# Designing a minibinder for a bacterial HhH-GPD domain-containing protein

Target, a bacterial HhH-GPD domain-containing protein: MWIPPKSPYDLLQERYWPNDWKILIVCLMLNQTSRKQVEPMIERFFDKWPTASDAAFADEEEMREVVKSLGMYNRRVKTIKNMSNQYLSGFENAKELYGCGKYADDAYRIFMKGDWQDVEPNDQALNKYHDWLKEENNVSV

Starting minibinder: MEKTLEELIQAAVKSLRSGEDFTAAYRELMRQLFRLVSANPSLKPAFVKLSREMDEALASEDPAGEIERLVAEFVEKNQ

Here is the predicted structure of the unmutated complex.
Amino acid sequence: MWIPPKSPYDLLQERYWPNDWKILIVCLMLNQTSRKQVEPMIERFFDKWPTASDAAFADEEEMREVVKSLGMYNRRVKTIKNMSNQYLSGFENAKELYGCGKYADDAYRIFMKGDWQDVEPNDQALNKYHDWLKEENNVSV
Amino acid sequence: MEKTLEELIQAAVKSLRSGEDFTAAYRELMRQLFRLVSANPSLKPAFVKLSREMDEALASEDPAGEIERLVAEFVEKNQ
Repeated sequence: MWIPPKSPYDLLQERYWPNDWKILIVCLMLNQTSRKQVEPMIERFFDKWPTASDAAFADEEEMREVVKSLGMYNRRVKTIKNMSNQYLSGFENAKELYGCGKYADDAYRIFMKGDWQDVEPNDQALNKYHDWLKEENNVSV
Repeated sequence: MEKTLEELIQAAVKSLRSGEDFTAAYRELMRQLFRLVSANPSLKPAFVKLSREMDEALASEDPAGEIERLVAEFVEKNQ
């Protein structure tokens, strides 16, 4: 089983391994936001909806109130619920999931699949983690 | 519960115990459970409870064994 090492950057995704759905949610929340905006609310979100099943069946107005601080909250609620339904329905690559593109797919490959060597992140934080991971493996070799 | 869905659920549980690709087996199990719940919406609360218990079981000493027990209880209780 792949175990992603903890980095000095302490990415939010590192905190939620091995829960792949939570890692995907973190990626959705960071879309057009900052870690500073997401970090204060993300634990509140997972307290209410700790699993994909919780989110898929969640009351939309209740979820809207929790994500309201991030802006675009109607779209975020729709994205979270659609992604969670698709997650439960099955998928091969994270890119298939509603609202998930290259960023979410790169994170899923790095943290969950362990095929990080072929990943080339565009996201600055994810790229820092990836560069650090390369350096750690070169030192080990 | 349909025979075919129950058979697919049991096959996914057996795959967890084999240990060849636990993550793939876990997601296949979730997929089959979700198909069952989609066909039987009254099961949604029980499925949400099961989902939380399965997620917690991932950190246990025997995740495959705990999940097998949890799924067996879910199926038995909702027959």

All structures and binding changes here are computed predictions, not measurements.

## Candidate 1: F34S

What happens when the binder's F34, on helix 2, shrinks to serine?

Result: F34S is expected to hurt binding. The phenylalanine lies against target F57, L88 and S89, whereas serine keeps only L88. Binder L58 picks up target P18, but that apparently cannot make up for losing a large hydrophobic ring. The starting design remains the current lead.

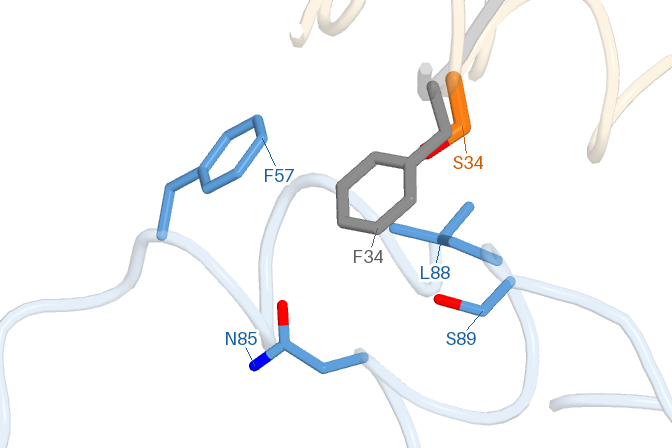
F34S beside target F57, N85, L88 and S89, with the old side chain gray, the new one orange and target residues blue. The close-ups each come from a single predicted structure, whose polar contacts are dashed; some don't hold up in repeat predictions, and the text doesn't count them.

## Candidate 2: S51T/R52Q/D55K

How does binder helix 3 take a bulkier 51, a neutral 52 and a reversed charge at 55?

Result: The trio is expected to hurt greatly, and no reliable binding pose emerges. In the current lead, S51 hydrogen-bonds to target S53, R52 forms a salt bridge with target D54, and D55 hydrogen-bonds to target N19. Disturbing this whole polar set is a plausible cause, though no single mutation can be blamed.

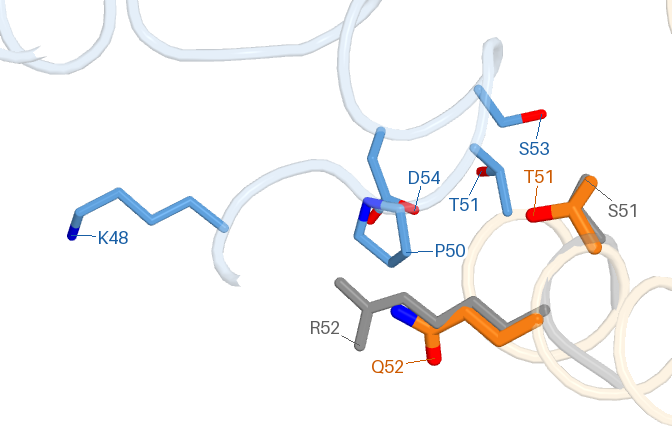
S51T/R52Q laid onto the earlier design's pose, near target P50, T51, S53 and D54.

## Candidate 3: T23L

What does leucine do in place of T23 on binder helix 2?

Result: This mutation is expected to help. Threonine has no lasting contact with the target, while leucine reaches target Y108, M112 and K113. An aromatic ring, a methionine and a lysine's carbon chain make good neighbors for a hydrophobic residue, which probably outweighs the lost hydrogen bond from binder R27 to target Y108. T23L enters the current lead.

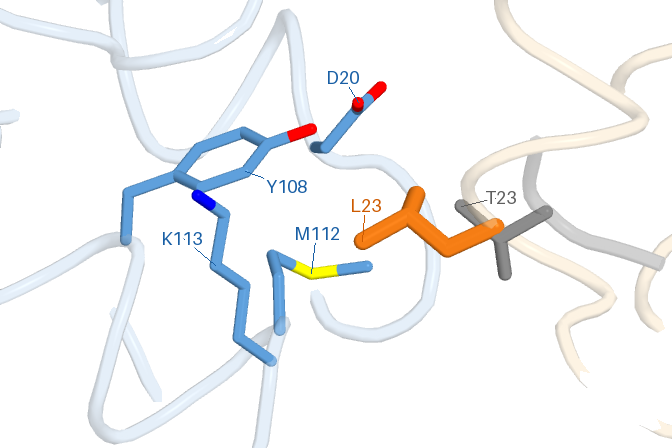
T23L with target D20, Y108, M112 and K113.

## Candidate 4: R31Q/R52K

Do the arginines at 31, on helix 2, and 52, on helix 3, differ from glutamine and lysine?

Result: The pair is expected to hurt a great deal. Yet Q31 still meets target S89 and G90, and K52 keeps target P50 and the salt bridge to D54, though it loses T51. Such modest contact changes do not explain the size of the drop. The candidate is set aside.

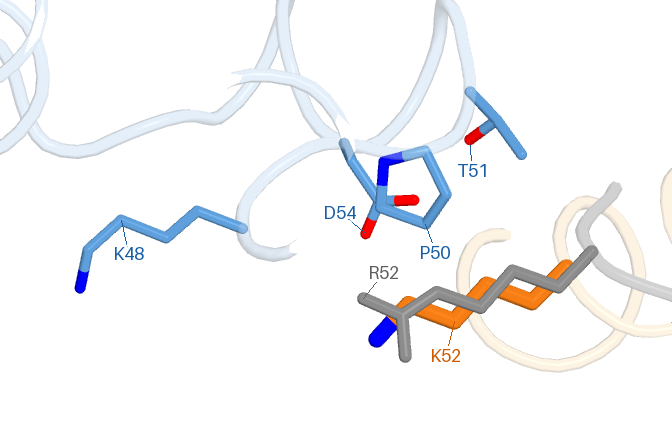
R52K near target K48, P50, T51 and D54.

## Candidate 5: F22H/L23A/R27L

What follows when helix 2 takes histidine at 22, alanine at 23 and leucine at 27?

Result: Together they are expected to hurt badly. Binder F22 had touched target M1, L23 the Y108/M112/K113 patch, and R27 target F91. None of the replacements holds a contact. Binder F34 and V37 gain target F57, but releasing this stretch of helix seems to cost much more. The current lead stands.

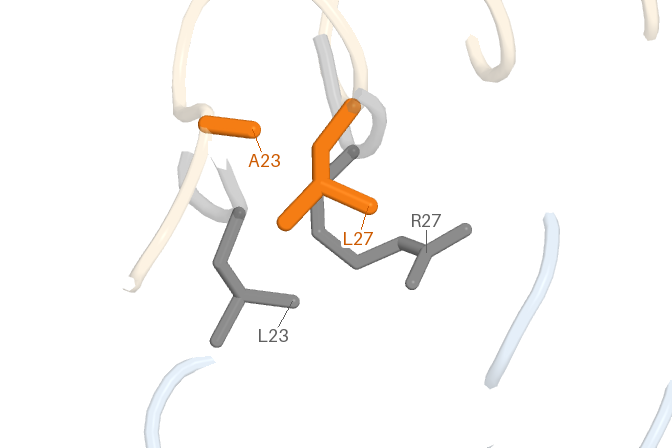
L23A/R27L, with the old binder laid onto the new pose and no target residue close enough to draw.

## Candidate 6: S51Y/R52E

How do a large ring at 51 and an acid at 52 sit on helix 3?

Result: They are expected to hurt severely. Y51 touches target T51 and A52 but lacks serine's hydrogen bond to target S53. E52 puts a negative charge beside target D54, likely turning attraction into repulsion. Binder F47 also loses target L88. Neither mutation is kept.

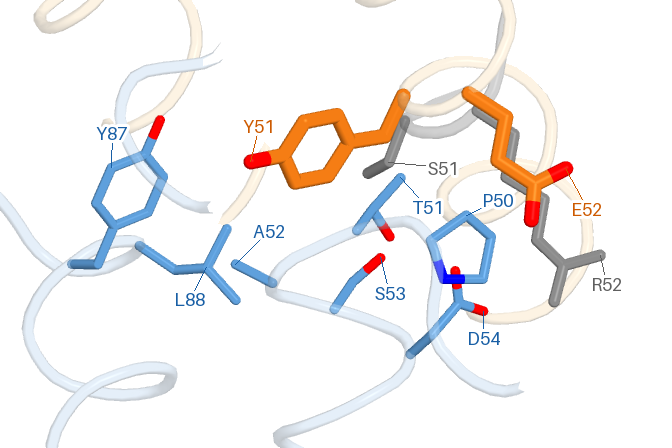
S51Y/R52E among target P50, T51, S53 and D54.

## Candidate 7: R27T/R31K

What if two helix 2 arginines become threonine and lysine?

Result: The combination is expected to help. T27 still rests against target F91, and K31 against target S89 and G90, so neither contact requires arginine. Binder F34 meanwhile trades target S89 for F57, a more hydrophobic partner. That may contribute, but the contacts give no clear explanation. Both mutations join the current lead.

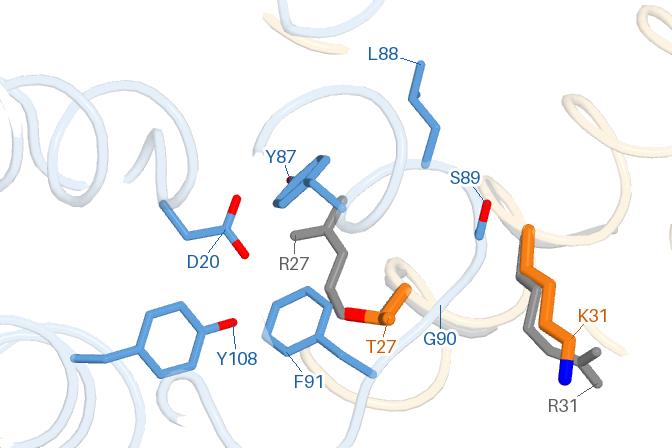
R27T/R31K near target S89, G90, F91 and Y108.

## Candidate 8: F47Y/V48H/L58D

What comes of making three hydrophobic positions on helix 3 more polar?

Result: These mutations are expected to hurt heavily, and the binder cannot be placed with confidence. In the current lead, F47 and V48 cover target S53 and F57, F47 also reaches target L88, and L58 meets target P18. Polar groups are probably costly to bury against these largely nonpolar partners. The candidate is dropped.

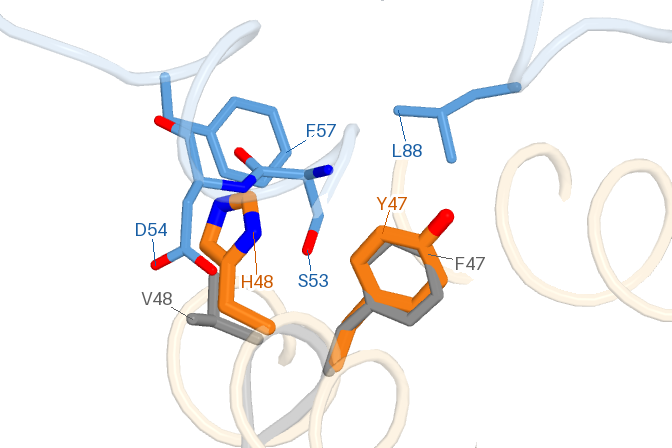
F47Y/V48H laid onto the earlier design's pose, beside target S53, D54, F57 and L88.

## Candidate 9: K31R/V48P/R52V

What if arginine returns at 31 while helix 3 takes proline at 48 and valine at 52?

Result: The set is expected to hurt greatly, leaving no trustworthy pose. R31 was accommodated in earlier designs, so suspicion falls on the others. Proline can distort the helix where it faces target F57, and valine cannot form a salt bridge with target D54. Nothing carries forward.

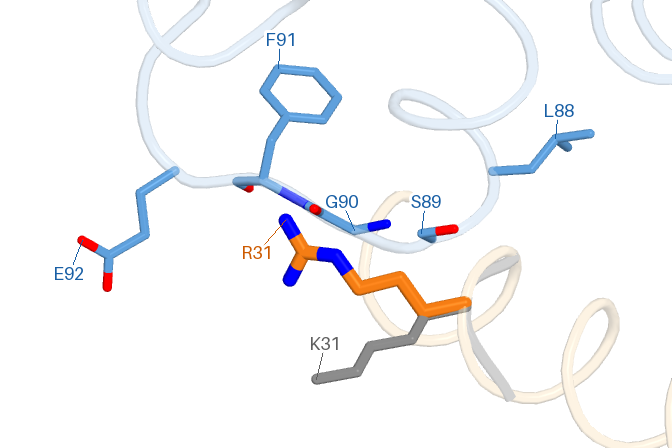
K31R laid onto the earlier design's pose, near target S89, G90, F91 and E92.

## Candidate 10: S51G/R52I/D55H

How does helix 3 fare with glycine, isoleucine and histidine at its polar positions?

Result: This candidate is expected to hurt by a wide margin. H55 hydrogen-bonds to target N19 and D20, but G51 loses serine's contacts, and I52 touches only target T51, with no salt bridge. Binder V48 leaves target S53 and F57 as binder A59 reaches target P18, suggesting that the helix shifts. The current lead is unchanged.

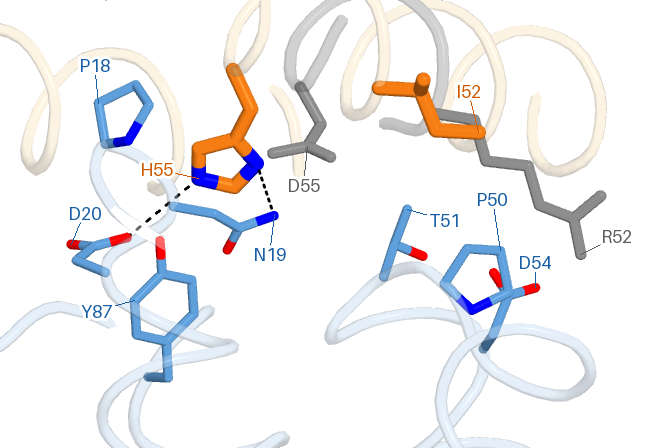
D55H/R52I with target N19, D20, T51 and D54.

## Candidate 11: L23M/F47N/R52M

What do methionines at 23 and 52 do alongside asparagine at 47?

Result: They are expected to hurt sharply, and the complex has no dependable arrangement. N47 removes the ring that meets target F57 and L88, and M52 removes the charge facing target D54. Either could be responsible, so we learn little about M23 on helix 2. All three are discarded.

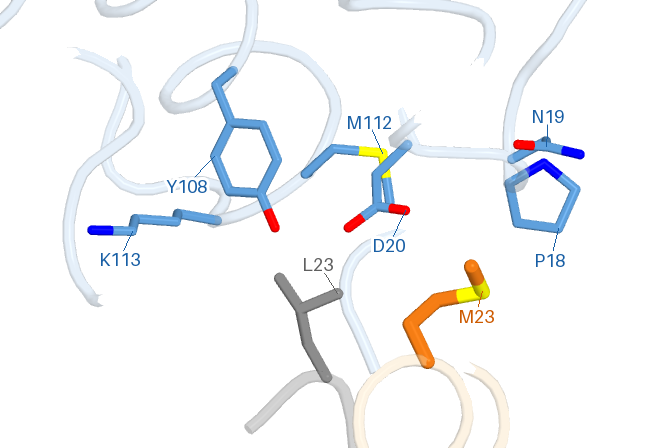
L23M near target D20, Y108, M112 and K113.

## Candidate 12: F34H/R52L

What about a more polar ring at 34 and a hydrophobic side chain at 52?

Result: The two are expected to hurt greatly, again without a credible pose. Histidine is probably a poorer partner than phenylalanine for target F57 and L88, and leucine offers target D54 no charge. Their shares cannot be separated, and neither is retained.

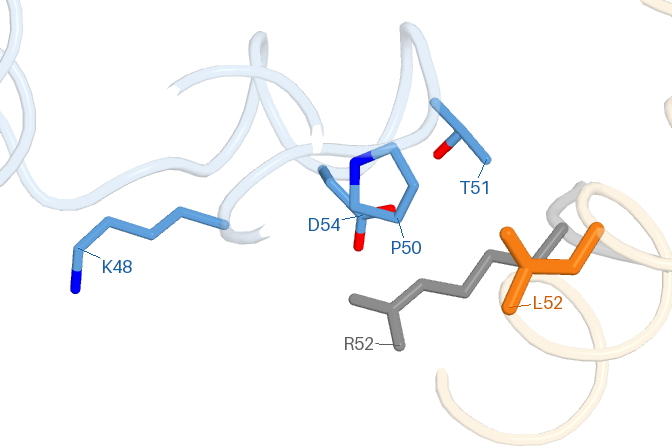
R52L near target K48, P50, T51 and D54.

## Candidate 13: T4V/V48I/K49E

What happens with valine at 4, on helix 1, and isoleucine and glutamate at 48 and 49, on helix 3?

Result: This set is expected to help. Positions 4 and 49 make no persistent target contact before or after. I48 keeps target F57 but loses S53, while binder M30 gains target L88 and binder F34 loses target F57. The larger isoleucine may cover F57 better, though its effect is not isolated. All three pass into the current lead.

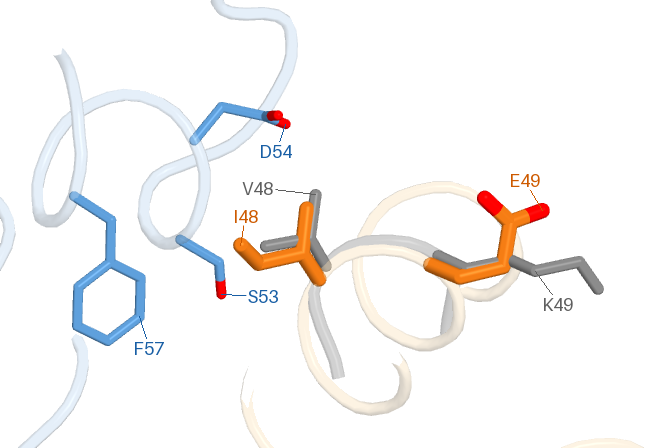
V48I/K49E with target S53, D54 and F57.

## Candidate 14: L23K/L58V

What do lysine at 23 and the smaller valine at 58 change?

Result: They are expected to hurt. K23 forms a salt bridge with target D20 but abandons target Y108, M112 and K113. V58 no longer reaches target P18, and binder F22, T27 and K31 each lose contact with a target neighbor. The new charge pair apparently does not repay the lost packing, so the current lead stays.

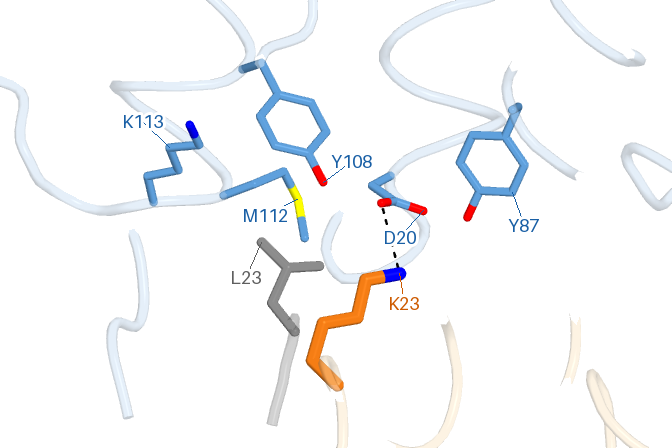
L23K with target D20, Y108, M112 and K113.

## Candidate 15: T27R/M30L/Q79R

What if helix 2 takes arginine at 27 and leucine at 30, with another arginine at the binder's C-terminus?

Result: Binding is expected to stay about the same. R27 adds target Y87 and hydrogen-bonds to target Y108 and the F91 backbone. However, L30 only grazes target Y87 and L88, binder F22 loses target M1, and binder L23 loses target K113. Position 79 stays out of contact. Gains and losses may cancel, and the current lead is kept.

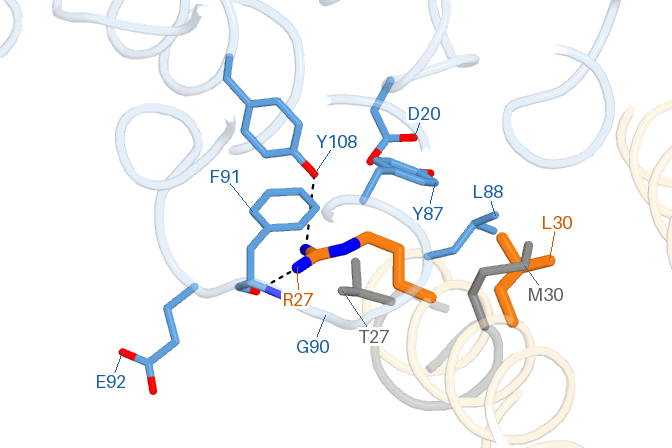
T27R/M30L near target Y87, L88, F91 and Y108.

## Candidate 16: F34S

What does serine at 34 do in the current lead, where F34 touches only target L88?

Result: Here F34S is expected to hurt greatly. Serine also touches L88, so the contacts do not explain the loss. The ring may bury more surface or support the binder's own helices. F34 stays.

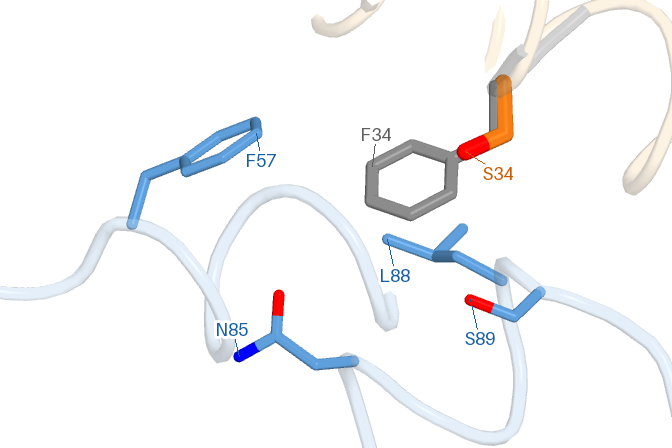
F34S beside target F57, N85, L88 and S89.

## What this target wants from a binder

The best design is candidate 13, carrying T4V/T23L/R27T/R31K/V48I/K49E. Its interface is confidently modelled, and it is predicted to bind far better than the start.

Final sequence: MEKVLEELIQAAVKSLRSGEDFLAAYTELMKQLFRLVSANPSLKPAFIELSREMDEALASEDPAGEIERLVAEFVEKNQ

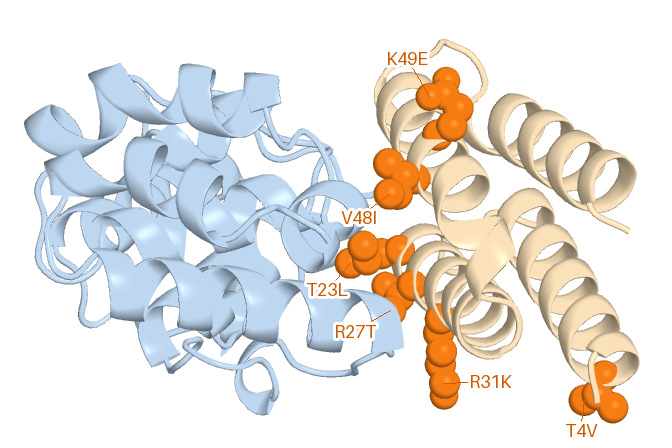
The final complex, with the target pale blue, the binder pale orange and side chains that differ from the start as orange spheres.

On binder helix 2, the predictions favor leucine at 23 against target Y108, M112 and K113, and phenylalanine at 34 beside target L88. Single mutations support both. Binder F22, M30 and K31 add contacts with target M1, L88 and S89/G90, respectively, while either threonine or arginine at 27 can meet target F91.

On helix 3, they favor hydrophobic F47 and I48 over target F57, which binder K44 also touches, and L58 against target P18. Between these lies a polar set: a small hydroxyl at 51 for target S53, arginine at 52 for target D54, and aspartate at 55 for target N19. Every candidate replacing R52 is predicted to bind far worse, even with lysine, although each carries other mutations too.

The predictions argue against shrinking F34, making the hydrophobic positions polar, putting proline in helix 3, placing an acid opposite target D54, or giving up broad packing for an extra salt bridge or hydrogen bond.